# Side-chain variants of a minibinder against a PadR family domain

Target sequence: MTETNDANAKWDAQLRKGTLELAVLGALQHEAKYGLALLNYFRTFDTMQITEGTLYPLLDRLKREGVLTASWQQEGEQRPRKFYALTELGHQKLNELSARWQRSVEDLQQLLDAPLKKKESDNE

Starting binder sequence: SIEEEIKRFFGGEEEMEEYLRRSFEEYMKEKRRRLIEEGVSEGEIEVEEEDVYEVIDEIEMFLVEASDDLYDEMYRRLRDIVNQ

Predicted starting complex, target first:
């Protein structure tokens, strides 16, 4: 019971960590967003609860890698906010990672649905 | 109110200003270290207006529950501290 919950919590965390970059690229595919807006956006999804300490270093890394660009925007007398947007490389990476994710989902589902074609003698 | 938030998060206005100064100092330490590693001469590293923006952006990522009014107040105070 509790040990099972702990094991599943680790699995959830690893899955979230492994998909976070794709999630960030997806969140930015149609419009630029500033960091707090990204955090709040992710908090609307059950499986994408991430901390500030995880998101900020990833944004910085993706900017250094040329996947994201950042610009300061100021409305009126408010503080400037740093908006992140996909670069051309970022859009290309979004497309590639999205396709790889889809294949992984399909492969895992096929594996889980049973190997009728492959294990006819074992499949009782 | 902002006064209630300042008390809640920092304990008072003096404590908030100390937090801002320390945050800026830590940011500048990291900026200098990185630029020196990239070959920029230490004497060429200056405080820029963008450095204030960067510090406030980082604070927003740590204090996600603060109001926009409080973030704007911290920006104005840090800007004043840096531009003295």
């Amino acid at each position: 019971m509790t040990e099972t919950n702990d094991a599943n919590a680790k699995w959830d965390a690893q899955l979230r960590k492994g998909t976070l970059e794709l999630a960030v690229l997806g969140a930015l595919q149609h419009e630029a967003k500033y960091g707090l807006a990204l955090l709040n956006y992710f908090r609307t999804f059950d499986t994408m609860q991430i901390t500030e300490g995880t998101l900020y270093p990833l944004l910085d890394r993706l900017k250094r890698e040329g996947v994201l660009t950042a610009s300061w925007q100021q409305e009126g007398e408010q503080r400037p906010r740093k908006f992140y947007a996909l670069t051309e490389l970022g859009h290309q990476k979004l497309n590639e990672l999205s396709a790889r994710w889809q294949r992984s989902v399909e492969d895992l589902q096929q594996l889980l649905d049973a190997p009728l074609k492959k294990k006819e003698s074992d499949n009782e | 109110s902002i006064e209630e938030e300042i008390k809640r998060f920092f304990g008072g206005e003096e404590e908030m200003e100390e937090y801002l100064r320390r945050s800026f100092e830590e940011y500048m330490k990291e900026k200098r270290r990185r630029l020196i590693e990239e070959g920029v001469s230490e004497g060429e590293i200056e405080v820029e207006e963008e450095d204030v923006y960067e510090v406030i952006d980082e604070i927003e990522m740590f204090l996600v529950e603060a109001s926009d009014d409080l973030y704007d107040e911290m920006y104005r105070r840090l800007r004043d501290i840096v531009n003295q």

The target is a transcription regulator PadR N-terminal domain-containing protein from Pseudomonadota, and the binder is an 84-residue minibinder. The site combines helical target residues (L36, E52, Y56), strand residues (W72, R81, K82) and a loop carrying Q78, R79 and P80. The binder faces it mainly with its third and fourth helices.

All structures and binding outcomes here are computed, and none has been checked by experiment. Each candidate is made from and compared with the reference, the best design up to that point.

## 1. Y71E

With Y71E, predicted binding goes down sharply. Binder Y71, in helix 4, rests against target R79, whereas the glutamate variant cannot be placed reliably on the target. An opposite charge appears to be no substitute for a ring lying along this arginine.

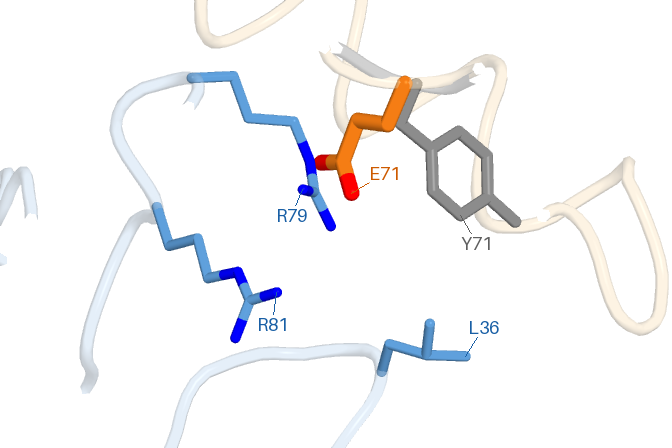
Y71E overlaid on the reference pose, with the old side chain gray, the new one orange and target L36, R79 and R81 blue. Dashes in these pictures mark polar contacts in a single prediction; the text goes by what most predictions agree on, which may be fewer bonds.

## 2. E54L+E60F

Per the model, binding after E54L+E60F moves far below the reference. In binder helix 3, E54 touches target W72 and forms a salt bridge with K82, while E60 pairs with target R79. Hydrophobic replacements can form neither bridge, and no dependable binding mode emerges. This candidate cannot show how the loss divides between the mutations.

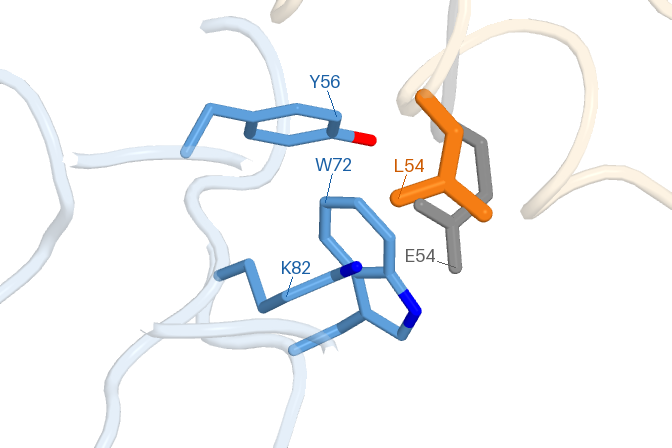
E54L overlaid on the reference pose, beside target Y56, W72 and K82.

## 3. M61Y

Modeling suggests that with M61Y the binder retains its affinity. Binder M61, in helix 3, contacts target Y56. Tyrosine keeps that contact and reaches target G35 and E52, while binder Y71 picks up target L36. The larger side chain seems to fit but brings no clear benefit, so methionine stays.

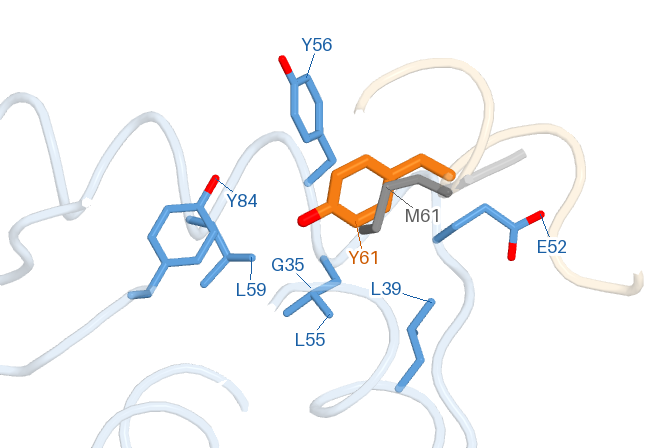
M61Y among target residues including G35, E52 and Y56.

## 4. E54N

On trying E54N, binding drops steeply, per the model. Neutral, shorter asparagine cannot reproduce the salt bridge to target K82, and the binder's placement becomes uncertain. Changing this position alone is thus enough for a large loss, plausibly through both charge and reach toward target W72.

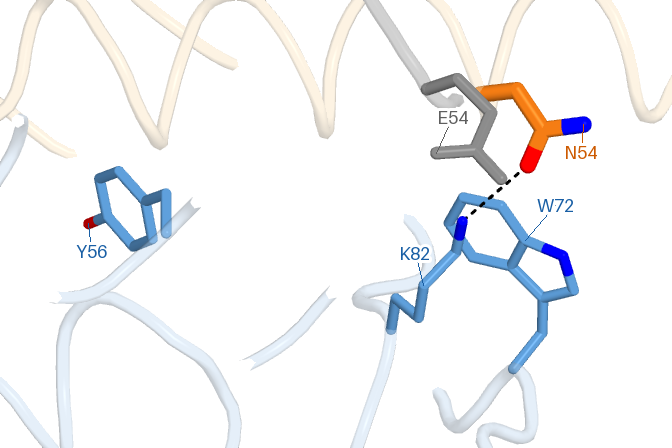
E54N with target Y56, W72 and K82.

## 5. Y75K

For Y75K, expected binding is much weaker than the reference's. Binder Y75, in helix 4, lies against target R79 and P80, but the lysine variant yields no trustworthy complex. Lysine removes a flat packing surface and brings positive charge near an arginine, and either could contribute.

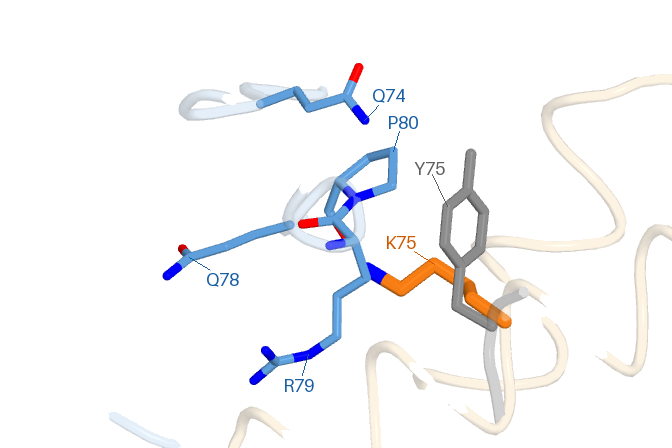
Y75K overlaid on the reference pose, near target Q74, Q78, R79 and P80.

## 6. F62K

With F62K, predicted binding goes up. Neither side chain at this helix 3 position makes a persistent target contact in this comparison, so the contacts do not explain the gain. F62K is carried forward in the new reference.

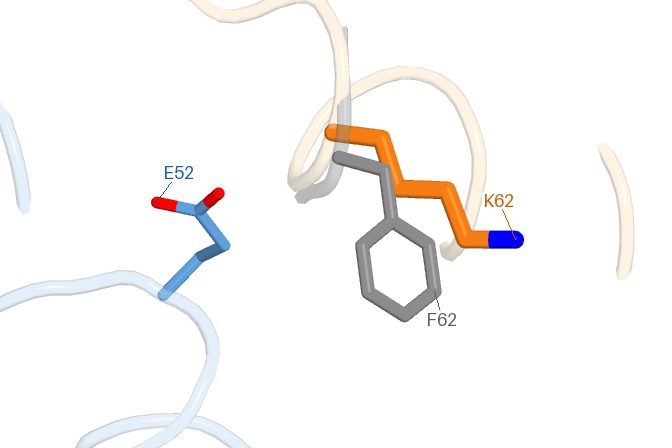
F62K shown with target E52.

## 7. Y71E

Per the model, binding after Y71E, now on the F62K background, moves sharply downward. The binder's tyrosine here touches target L36 as well as R79, and without it the docking is again unresolved. Lysine at binder position 62 does not compensate.

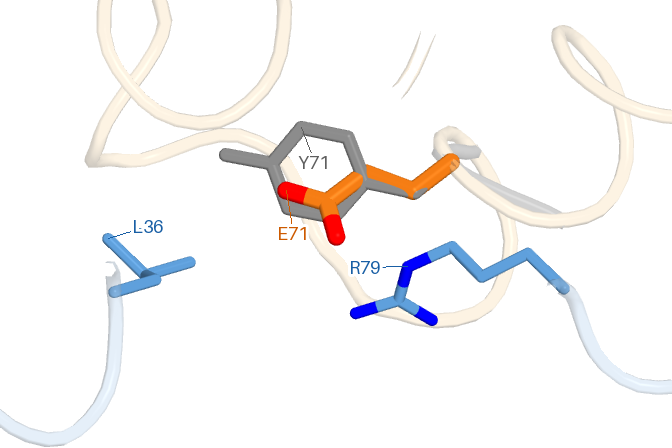
Y71E superimposed on the reference pose, with target L36 and R79.

## 8. Y71D

Modeling suggests that with Y71D the binder loses much of its affinity. A short acid replaces the ring that meets target L36 and R79, and no convincing arrangement of the complex remains. The agreement between aspartate and glutamate suggests that this position supplies packing rather than charge pairing.

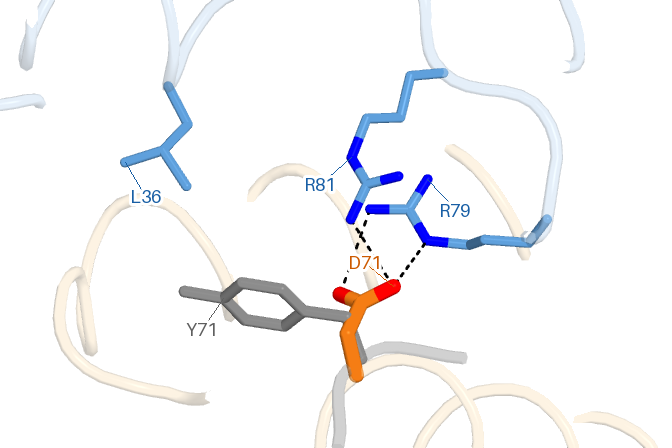
Y71D beside target L36, R79 and R81.

## 9. E58R+Y75W

On trying E58R+Y75W, binding rises substantially, per the model. Binder E58, in helix 3, has no lasting target contact, whereas R58 lies against target E52 and Y56 and forms a salt bridge with E52. Binder W75 covers target Q78, R79 and P80, as tyrosine does in the reference, but with a broader ring. Elsewhere, binder E50 gains a hydrogen bond to target W72, binder M61 gains target G35 and L39, and binder I56 leaves target R79.

Better charge matching and wider loop coverage are both plausible causes, and neither mutation is tested alone. Both enter the reference.

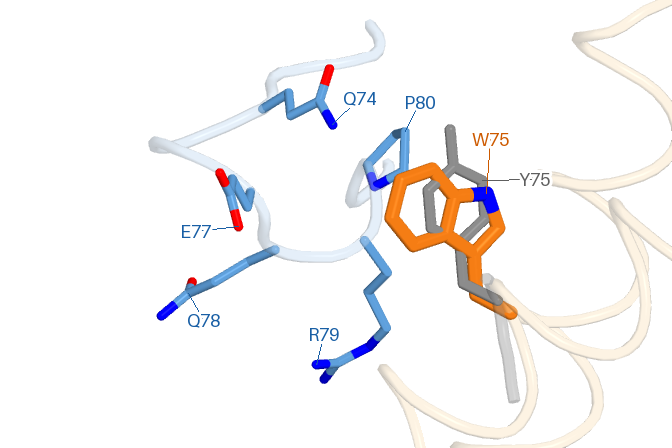
Y75W with target Q74, E77, Q78, R79 and P80.

## 10. Y53L

For Y53L, expected binding is on par with the reference's. Leucine at this helix 3 position meets target W72 and P80 just as tyrosine does, suggesting that a nonpolar surface suffices. Binder M61 loses touch with target L55 at no evident cost. The reference keeps Y53.

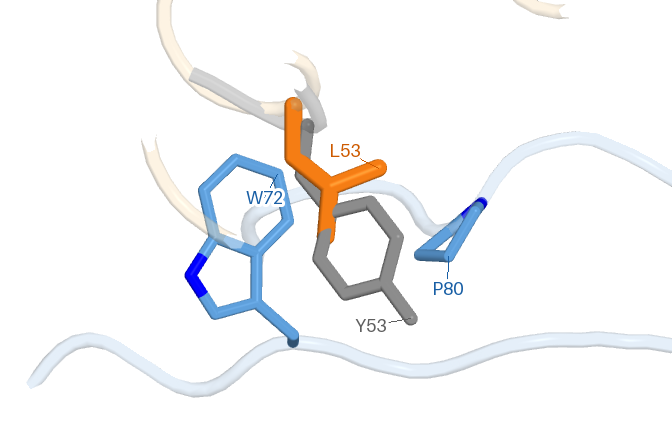
Y53L next to target W72 and P80.

## 11. E60D

With E60D, predicted binding goes down. Aspartate preserves the contact with target L36 and the salt bridge to R79, and also packs against that arginine. Binder D57 gains a hydrogen bond to the target K82 backbone, while binder M61 loses target L55. These contacts offer no clear explanation, although the shorter acid may pair in a less favorable geometry.

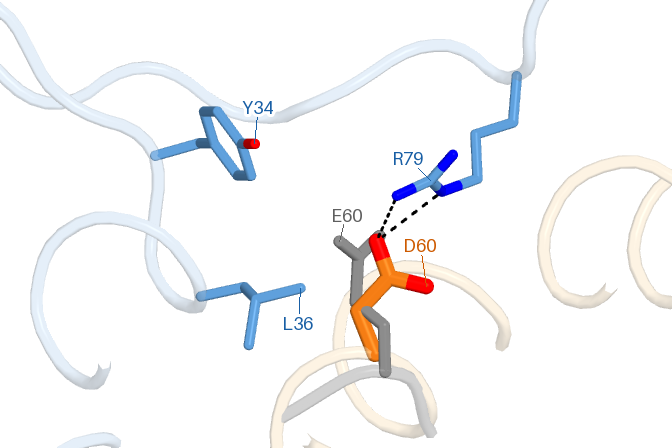
E60D with target Y34, L36 and R79.

## 12. Y71W

Per the model, binding after Y71W falls far below the reference. Tryptophan still touches target L36 and R79. Binder M61 loses target L55, but that also happens harmlessly with Y53L, so the contacts leave the drop unexplained. Taken with the acidic variants, the result suggests a need for tyrosine's particular shape or its hydroxyl.

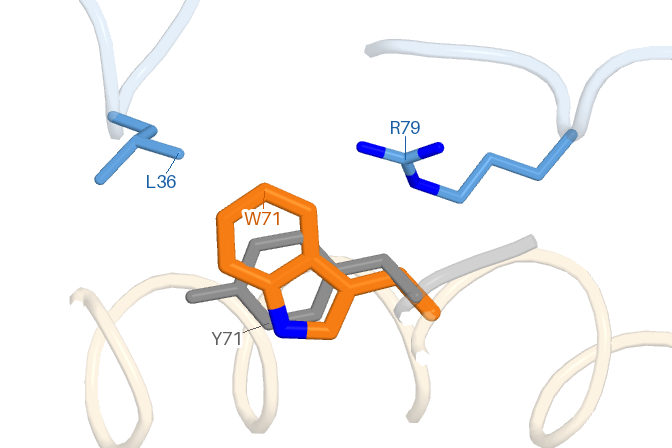
Y71W beside target L36 and R79.

## 13. M61L

Modeling suggests that M61L costs the binder a great deal of affinity. In this reference, methionine spans target G35, L39, E52, L55 and Y56, of which leucine keeps only G35 and Y56. The binder also loses the E50 hydrogen bond to target W72, E60 packing against target L36, and a K62 contact with target E52. Since tyrosine is tolerated on the starting background, leucine's shorter, branched shape is the likely problem.

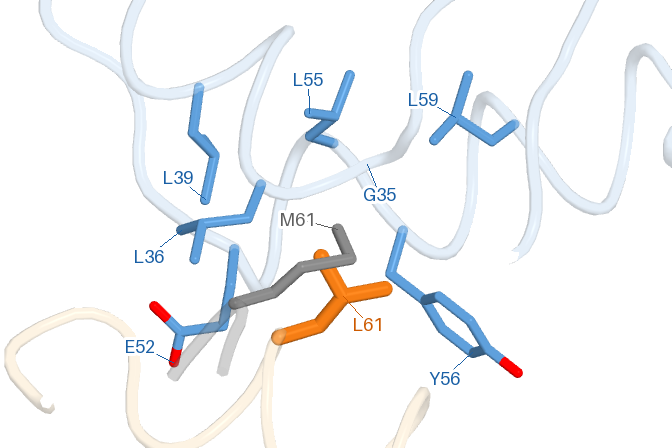
M61L among target residues including G35, L39, E52, L55 and Y56.

## 14. D57E

On trying D57E, binding drops markedly, per the model. Binder D57, in helix 3, sits against target W72, whereas glutamate only grazes target G35, W72, K82 and Y84. The charge is unchanged, which points to a poor fit for the extra methylene.

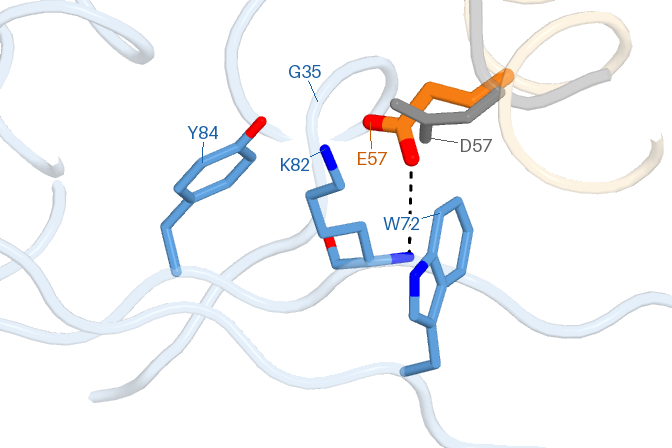
D57E with target G35, W72, K82 and Y84.

## 15. V64G

For V64G, expected binding is weaker than the reference's. Binder V64, in the loop between helices 3 and 4, contacts target L36 and R43, while glycine merely brushes L36. Binder Y71 also loses target L36, and the E50 hydrogen bond to target W72 disappears. Removing the side chain probably leaves a gap and may loosen the loop.

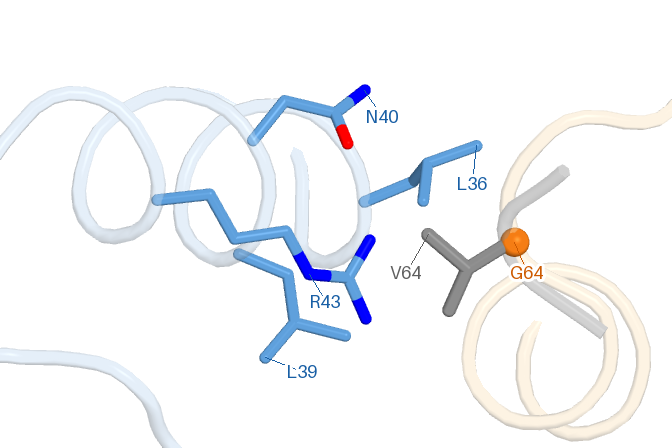
V64G near target L36, L39, N40 and R43.

## 16. Y53W

With Y53W, predicted binding goes up. Tryptophan has the same partners as tyrosine, target W72 and P80. Leucine only matches tyrosine here, so the gain may come from the larger indole covering these residues more fully. Y53W is kept.

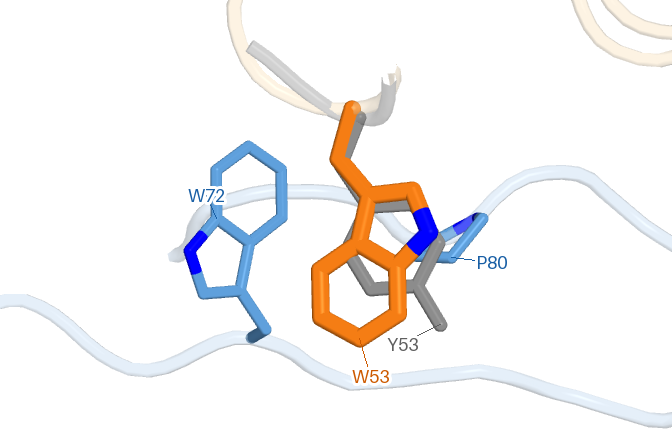
Y53W next to target W72 and P80.

## Final design and target preferences

The best design carries Y53W+E58R+F62K+Y75W. Its interface is modeled with confidence, and its predicted binding is far stronger than the start's.

Final binder sequence: SIEEEIKRFFGGEEEMEEYLRRSFEEYMKEKRRRLIEEGVSEGEIEVEEEDVWEVIDRIEMKLVEASDDLYDEMWRRLRDIVNQ

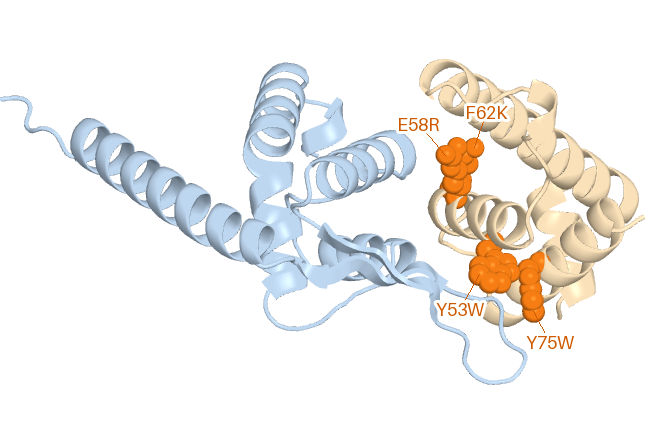
The final complex, with the target pale blue, the binder pale orange and the side chains that differ from the start as orange spheres.

The predictions favor a binder that surrounds target R79 with acids and aromatic rings. Binder E60, D68 and D72 form salt bridges to it, with D68 also pairing with target R81, although D68 and D72 are never varied. Binder Y71 and W75 supply the rings. Around target W72, the preferred binder residues are tryptophan at 53, the short aspartate at 57 and glutamate at 54, which reaches target K82.

Against the target's helices, the models favor a long, largely nonpolar side chain at binder position 61 and valine over glycine at 64. Binder R58 and K62 touch target Y56 and E52, respectively, in the final complex. The salt bridge first seen for R58 is absent there, and support for R58 and W75 applies only to the pair.

The changes predicted to weaken binding are acids or tryptophan at binder position 71, lysine at 75, loss of the acid at 54, leucine at 61 and glycine at 64. Exchanging aspartate and glutamate at 57 or 60 is also disfavored, suggesting that this site selects for side-chain length as well as charge.